Researcher: The target is a lumazine-binding protein from Sphingomonadales: MSEDAIRGVVAAYYHAMVAGDETALRQVFDPEARFQGWRDGSEVRRDLDAFVSMLQTPYDGQLREEWRIDLLDRTGPVAIVRVVDWFRGRYYTDYLTLTERNGAWTIVNKGFYAHDADAKGIDDLGSGA

The starting antibody Fv, numbered sequentially along each chain, is: VH: QVQLVQSGAEVKKPGSSVKVSCKASGYDFTIPFISWVRQAPGQGLEWMGRIFPMFPYTNYAQKFQGRVTITADKSTSTAYMELSSLRSEDTAVYYCARQYDSGEYIDGLDYWGQGTTVTVSS VL: QSVLTQPPSASGTPGQRVTISCSGSSSKDASYDINWYQQLPGTAPKLLIYDNNKRPRGVPDRFSGSKSGTSASLAISGLQSEDEADYYCAAFDPSIIEVVFGGGIKLTVL

The predicted pose of the binder on its target:
Amino acid sequence: MSEDAIRGVVAAYYHAMVAGDETALRQVFDPEARFQGWRDGSEVRRDLDAFVSMLQTPYDGQLREEWRIDLLDRTGPVAIVRVVDWFRGRYYTDYLTLTERNGAWTIVNKGFYAHDADAKGIDDLGSGA
Amino acid sequence: QVQLVQSGAEVKKPGSSVKVSCKASGYDFTIPFISWVRQAPGQGLEWMGRIFPMFPYTNYAQKFQGRVTITADKSTSTAYMELSSLRSEDTAVYYCARQYDSGEYIDGLDYWGQGTTVTVSS
Amino acid sequence: QSVLTQPPSASGTPGQRVTISCSGSSSKDASYDINWYQQLPGTAPKLLIYDNNKRPRGVPDRFSGSKSGTSASLAISGLQSEDEADYYCAAFDPSIIEVVFGGGIKLTVL
């Protein structure tokens, strides 16, 4: 039951991100959520407003939805979820931290790594070393 | 207990539209997709599209793009599929099914409605 | 776009093991997970196997799934007369955002 709710919030995150839906994204993320990751040899740091703003840049590439939860670990009202997903031409590995408050799970942190654009599928991803 | 209950059979004339309902119960309607699948007499299964009711967010099979509209009413936990410009080859049983979205390449259609027979004849 | 090919029919006798196949059309299909559906005459389909080899609650363990490369198989051991049904494989094609069904296979229990 708690795992189903966590999986639901992560699914909502992915579909909202692909759709560029600001209202939906603000429902699944804590307002003070942090986004930190690595892309093309550089560290990226954003808050939720910056993350949503980046999604407003138009994308005219090929539509694709591909993602997988490959780790979910919960202790009480705290969980971590590792997601591999396709977004705007490349695969990402996301490390999501979620908390439950007042019966609702929200994402409070996203760590991420942007895989090389020439990766062929989720099963073709390396560790980035 | 998850349950999907569909509206009753319909007889339609060519060129008209049909709207089939699918009332869900026993789970959080806003999170899994509801997919629509049809089956013409003696034929296989054909996926038409899906809705993620929370936003909503829809995907349509290319074959039906422009003729199918899938909607959801969160207040009644009901999804709808409307197919326009009906032809005799649209005669089929139409199913709704819950698509549990666990973040896999494909999630199964784990609970199905009983089906709605739509007959298109002049 | 993926195409899933199934033979049109298969048969077996009670108590035997039967294997039903599903073949993808491209090397990309090797990365897609396969679901299996059973459709008894006059009823809605029922999810039998998901994620290649996992059984939902209530599905007996005499049904098993496997996948190797672009080929998937459903095995039914201890075949029973009530297993007479149509069986469909399916996959989600992420490049077109569609569920693709195989053509289905009619299993007859003799």

Modeller: All the structures and binding outcomes here are computed, and none is measured.

Researcher: What does light-chain P94W, in CDR-L3, do in the first round?

Modeller: It is predicted to weaken binding sharply. Pro94 rests against target Arg64 and Glu66, and its backbone hydrogen-bonds to that of Glu65. With tryptophan, no reliable binding geometry emerges, perhaps because the large ring cannot fit against this target loop. The starting design remains the parent.

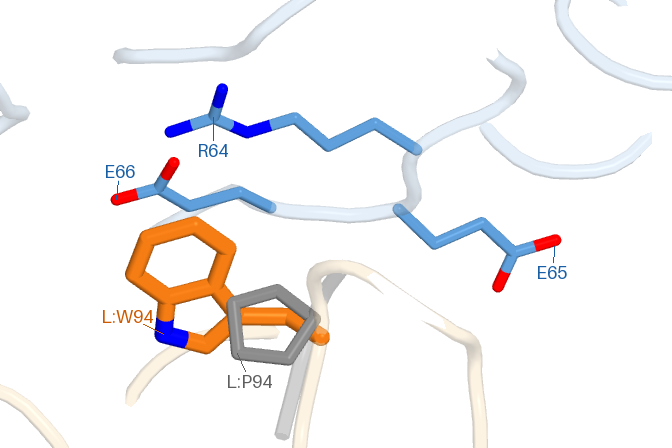
Light-chain P94W, with the old side chain in gray, the new one in orange, and target Arg64, Glu65 and Glu66 in blue. Only one of the repeated predictions is pictured each time, with dashes for its possible hydrogen bonds; the description keeps to bonds found in a majority of the models.

Researcher: And light-chain P94S?

Modeller: Serine is also predicted to weaken binding greatly, and leaves the complex uncertain. Since a small residue fails too, bulk cannot be the whole explanation. Proline's rigid ring may hold CDR-L3 in shape for the backbone hydrogen bond.

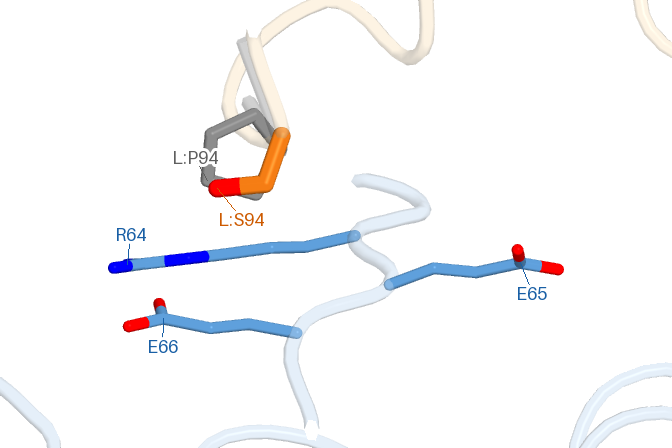
Light-chain P94S beside target Arg64, Glu65 and Glu66.

Researcher: How about heavy-chain R50D/light-chain P94M?

Modeller: The pair is predicted to weaken binding severely. In the parent, heavy-chain Arg50 of CDR-H2 forms a salt bridge with target Glu65. Aspartate would set one negative charge against another, while methionine removes the proline. The variant cannot be placed with confidence, and the two effects cannot be separated.

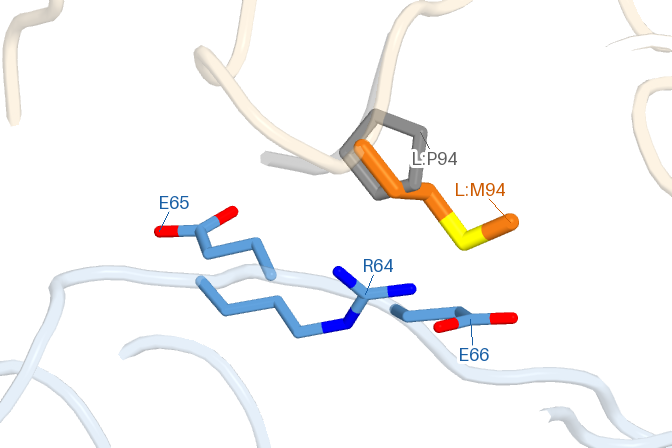
Light-chain P94M, with the variant laid onto the parent's pose, near target Arg64, Glu65 and Glu66.

Researcher: What happens with heavy-chain P32K, in CDR-H1?

Modeller: This edit is predicted to strengthen binding, and the variant becomes the parent. Neither proline nor lysine keeps a steady contact with the target, though heavy-chain Glu104 now leans on target Arg68. Removing proline may let the loops settle differently, but no direct contact explains the gain.

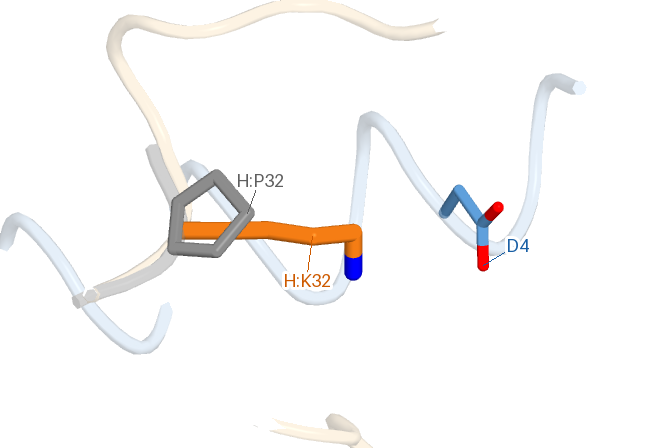
Heavy-chain P32K shown with target Asp4.

Researcher: What about light-chain I97K, in CDR-L3?

Modeller: Binding is predicted to weaken sharply. Ile97 fits against target Leu63 and Glu65, whereas the lysine variant has no dependable bound arrangement. A nearby glutamate evidently does not guarantee that a positive charge will help, and the isoleucine's compact, nonpolar shape may matter more.

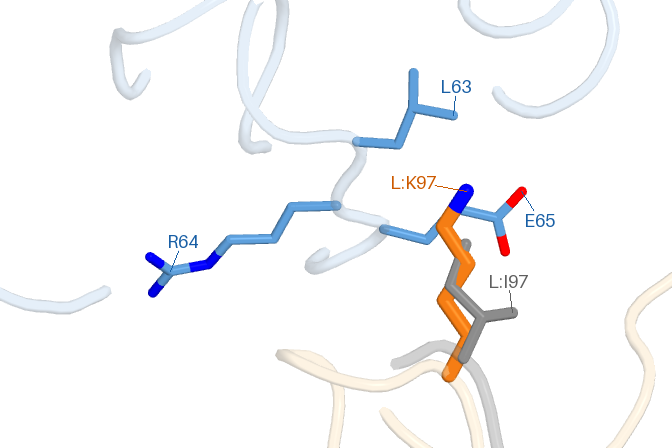
Light-chain I97K beside target Leu63, Arg64 and Glu65.

Researcher: How does heavy-chain F52V, in CDR-H2, fare?

Modeller: It is predicted to weaken binding by a wide margin. Phe52 covers Ala11, Ala12 and His15 on a target helix, where the small alanines leave room for a broad ring. Valine is probably too short to span that patch, though its complex is too uncertain to show new contacts.

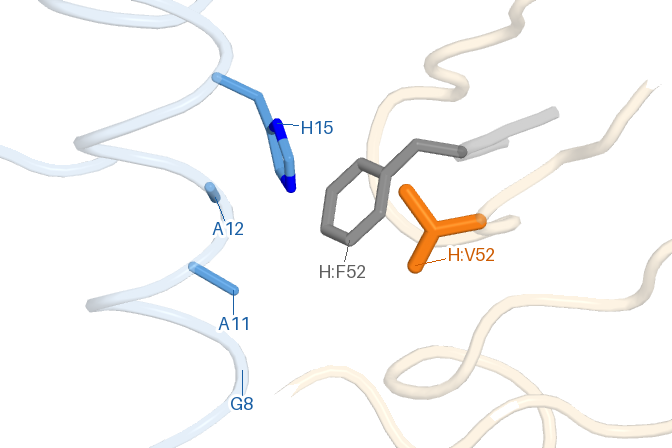
Heavy-chain F52V with target Gly8, Ala11, Ala12 and His15.

Researcher: And heavy-chain Y57K, in the same loop?

Modeller: That is predicted to weaken binding. Tyr57 lies against target His15, Ala19 and Glu65, and hydrogen-bonds to the glutamate. Lysine still touches His15, hydrogen-bonds to it and forms a salt bridge with Glu65, but loses the packing against Ala19 and Glu65. The new polar links apparently do not repay the loss of the ring.

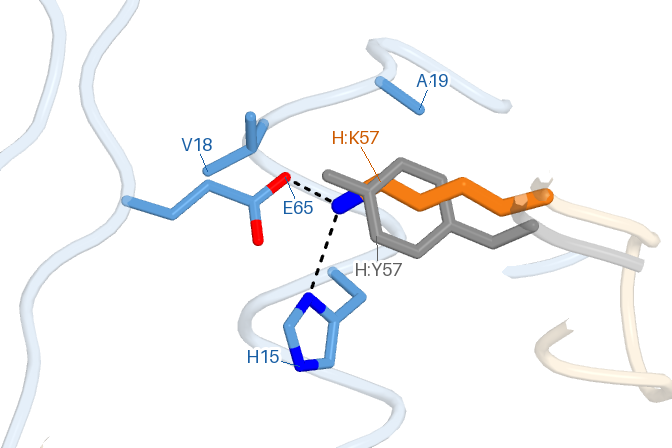
Heavy-chain Y57K with target His15, Val18, Ala19 and Glu65.

Researcher: What comes of heavy-chain I31F/light-chain D33R, in CDR-H1 and CDR-L1?

Modeller: Together they are predicted to strengthen binding greatly, and both enter the parent. Heavy-chain Ile31 touches target Gly8, while phenylalanine reaches Ala12 too, plausibly because a flat ring suits such small residues. Light-chain Asp33 has no stable contact, whereas arginine forms a salt bridge with target Asp123, despite nearing the like charge of Arg68.

Elsewhere, heavy-chain Lys32 gains a salt bridge with target Asp4, and heavy-chain Met54 settles against target Ala24 and Gln27. Neither edit can be credited alone.

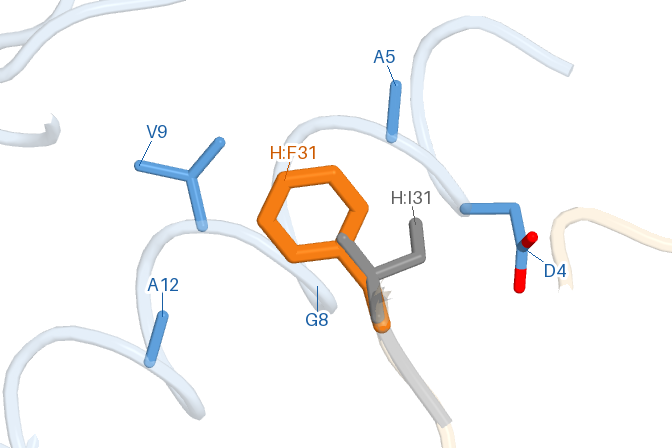
Heavy-chain I31F with target Asp4, Ala5, Gly8, Val9 and Ala12.

Researcher: What does heavy-chain F55I/light-chain F92N do, in CDR-H2 and CDR-L3?

Modeller: This combination is predicted to weaken binding. Heavy-chain Phe55 spreads over target Ala12, His15, Ala16, Asp21 and Ala24, and isoleucine keeps only Ala12. Heavy-chain Phe31 trades target Ala12 for Ala5, and heavy-chain Met54 trades target Ala24 and Gln27 for Val9. Light-chain Phe92 merely grazes target Glu65, and asparagine makes no lasting contact. Lost helix coverage is a likely cause, though it is not isolated.

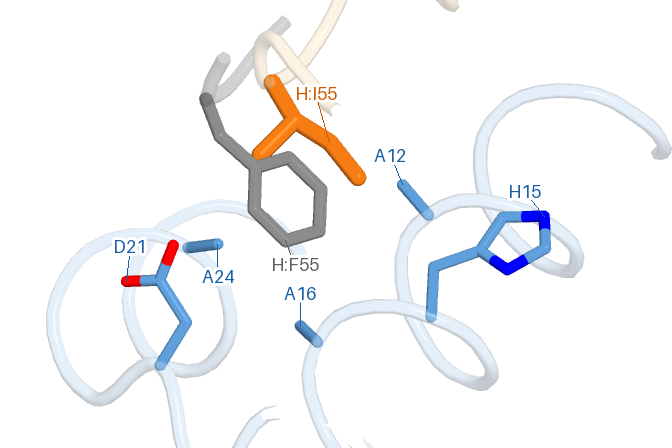
Heavy-chain F55I with target Ala12, His15, Ala16, Asp21 and Ala24.

Researcher: How about heavy-chain Y105E, in CDR-H3?

Modeller: Glutamate there is predicted to weaken binding severely. Tyr105 rests on target Glu66, and its replacement holds no contact, possibly because the two acids repel. Heavy-chain Phe31 picks up target Val9, while heavy-chain Met54 loses target Ala24.

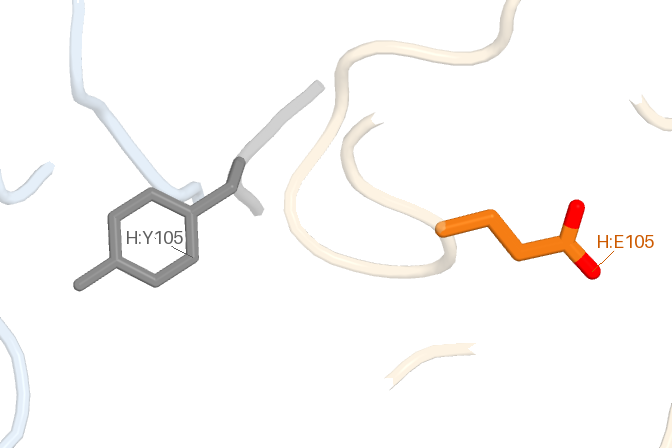
Heavy-chain Y105E, with the parent laid onto the new pose and no target residue close enough to draw.

Researcher: And the round with heavy-chain K32Y?

Modeller: Binding is predicted to weaken. Lys32 pairs with target Asp4 in this parent, and neutral tyrosine only brushes that residue, which suggests the charge is useful. Light-chain Phe92 gains packing against target Glu65, but heavy-chain Met54 loses target Ala24.

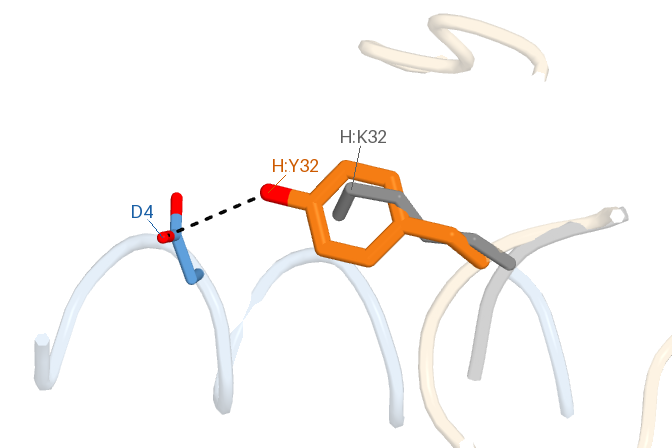
Heavy-chain K32Y beside target Asp4.

Researcher: What happens with heavy-chain F55N/light-chain R33K?

Modeller: These edits are predicted to weaken binding. Heavy-chain Asn55 touches target Ala12 and Ala24 and hydrogen-bonds to the Ala12 backbone, but gives up His15, Ala16 and Asp21. Neighbouring contacts shift too, with heavy-chain Met54 leaving target Ala24 and Gln27. Light-chain Lys33 keeps the salt bridge to target Asp123 without crowding Arg68, so the missing ring seems the likelier cause.

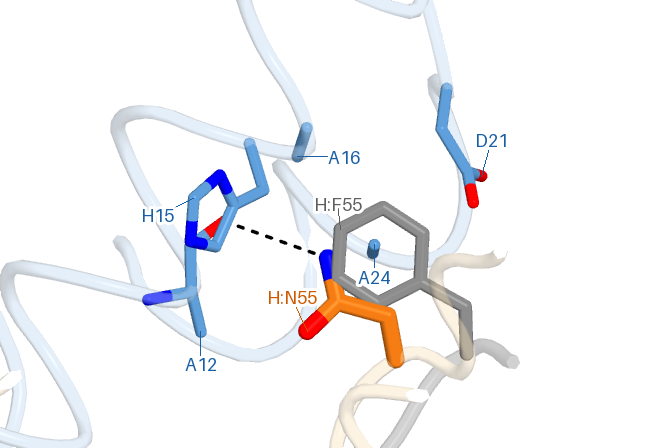
Heavy-chain F55N with target Ala12, His15, Ala16, Asp21 and Ala24.

Researcher: How does heavy-chain P56N, in CDR-H2, fare?

Modeller: It is predicted to strengthen binding and is carried into the parent. Neither residue contacts the target consistently, and the new contact lies elsewhere, between heavy-chain Phe31 and target Val9. A less constrained backbone may help nearby residues settle, but the contacts explain little.

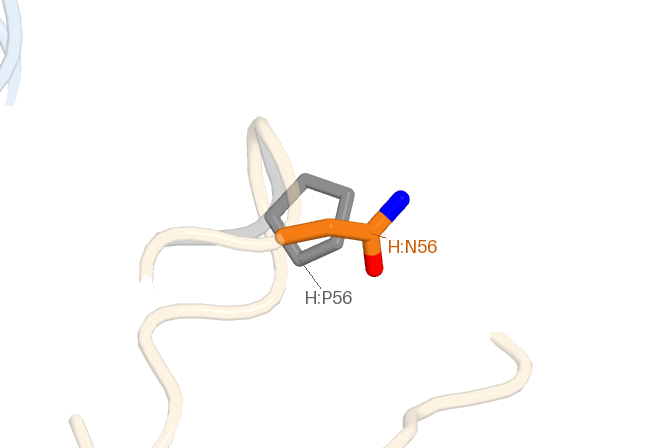
Heavy-chain P56N, with no target residue close enough to draw.

Researcher: What about light-chain S95T, in CDR-L3?

Modeller: Predicted binding is essentially unchanged, so the parent keeps serine. Both residues just skim target Gln62, Leu63 and Arg64, and the added methyl group seems to have little to engage.

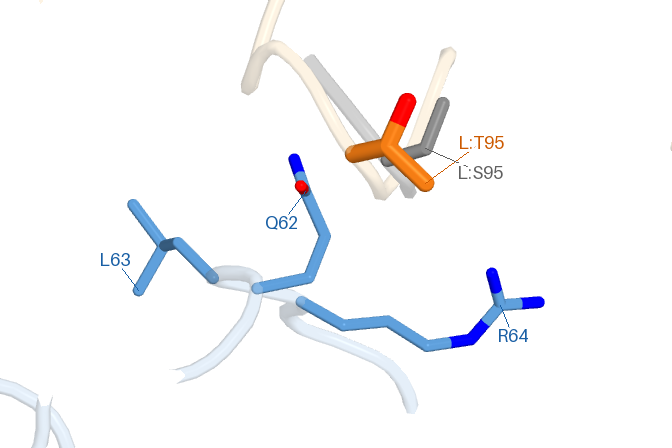
Light-chain S95T beside target Gln62, Leu63 and Arg64.

Researcher: And light-chain P94W/I97H?

Modeller: The pair is predicted to weaken binding greatly. Trp94 still meets target Arg64 but loses Glu66 and the backbone hydrogen bond to Glu65. Light-chain His97 keeps target Leu63 and replaces packing against Glu65 with a hydrogen bond. Heavy-chain Tyr57 also lets go of target Glu65. Some packing is gained elsewhere, but apparently too little to offset the disturbed grip on this loop.

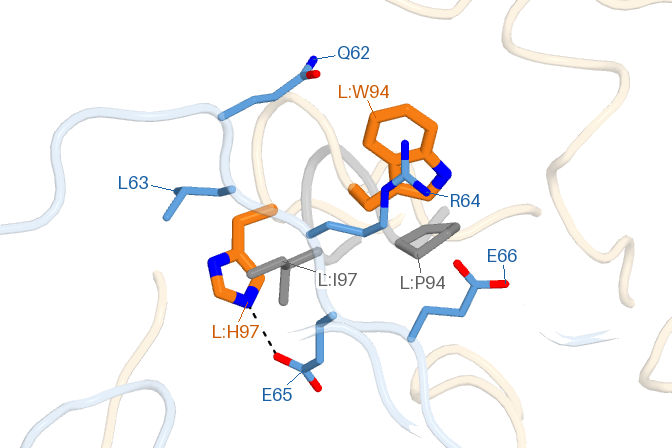
Light-chain P94W/I97H with target Gln62, Leu63, Arg64, Glu65 and Glu66.

Researcher: What comes of heavy-chain F55Y/light-chain I97L?

Modeller: Binding is predicted to weaken sharply, and no trustworthy complex emerges. In the parent, heavy-chain Phe55 lies against target His15, Ala16, Asp21 and Ala24, and light-chain Ile97 against target Leu63 and Glu65. Tyrosine's hydroxyl may be hard to accommodate, or leucine's different branching may spoil the fit. Either edit or both could be responsible, conservative as they look.

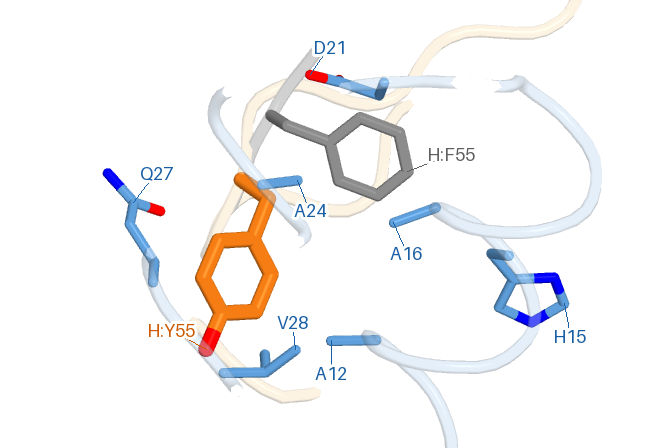
Heavy-chain F55Y with target Ala12, His15, Ala16, Asp21, Ala24, Gln27 and Val28.

Researcher: Which design ranks best overall?

Modeller: The one with heavy-chain I31F/P32K/P56N and light-chain D33R, which together are predicted to strengthen binding greatly over the start: VH: QVQLVQSGAEVKKPGSSVKVSCKASGYDFTFKFISWVRQAPGQGLEWMGRIFPMFNYTNYAQKFQGRVTITADKSTSTAYMELSSLRSEDTAVYYCARQYDSGEYIDGLDYWGQGTTVTVSS VL: QSVLTQPPSASGTPGQRVTISCSGSSSKDASYRINWYQQLPGTAPKLLIYDNNKRPRGVPDRFSGSKSGTSASLAISGLQSEDEADYYCAAFDPSIIEVVFGGGIKLTVL

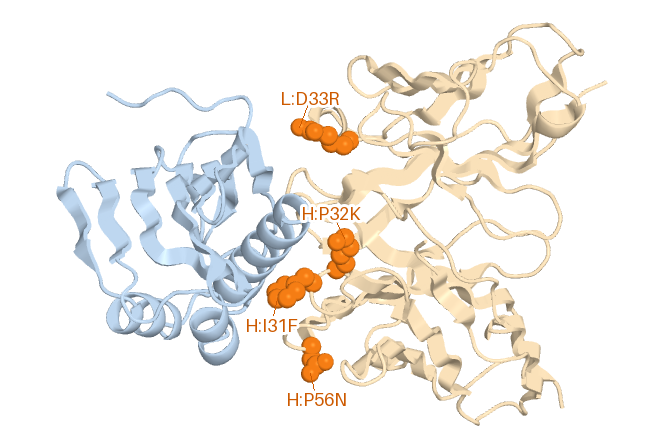
The whole final complex, with the target in pale blue, the binder in pale orange and the side chains that differ from the start as orange spheres.

Researcher: What does this target want from a binder?

Modeller: On the target's alanine-rich helical face, the predictions favor broad nonpolar rings: phenylalanine at heavy-chain 52 and 55, and at 31 as part of a paired edit. They also favor heavy-chain Lys32 opposite target Asp4, and asparagine over proline at heavy-chain 56.

Along the target loop from Leu63 to Glu66, they favor rigid Pro94 and branched Ile97 in the light chain. The heavy chain adds positive Arg50 and hydrogen-bonding Tyr57 at target Glu65, and aromatic Tyr105 at target Glu66. Light-chain Arg33 is less certain, since it never changes alone and its salt bridge is absent from the final model.

The predictions argue against shrinking the aromatic residues, trading their packing for polar links, placing acids opposite the target's glutamates, or replacing light-chain Pro94 or Ile97.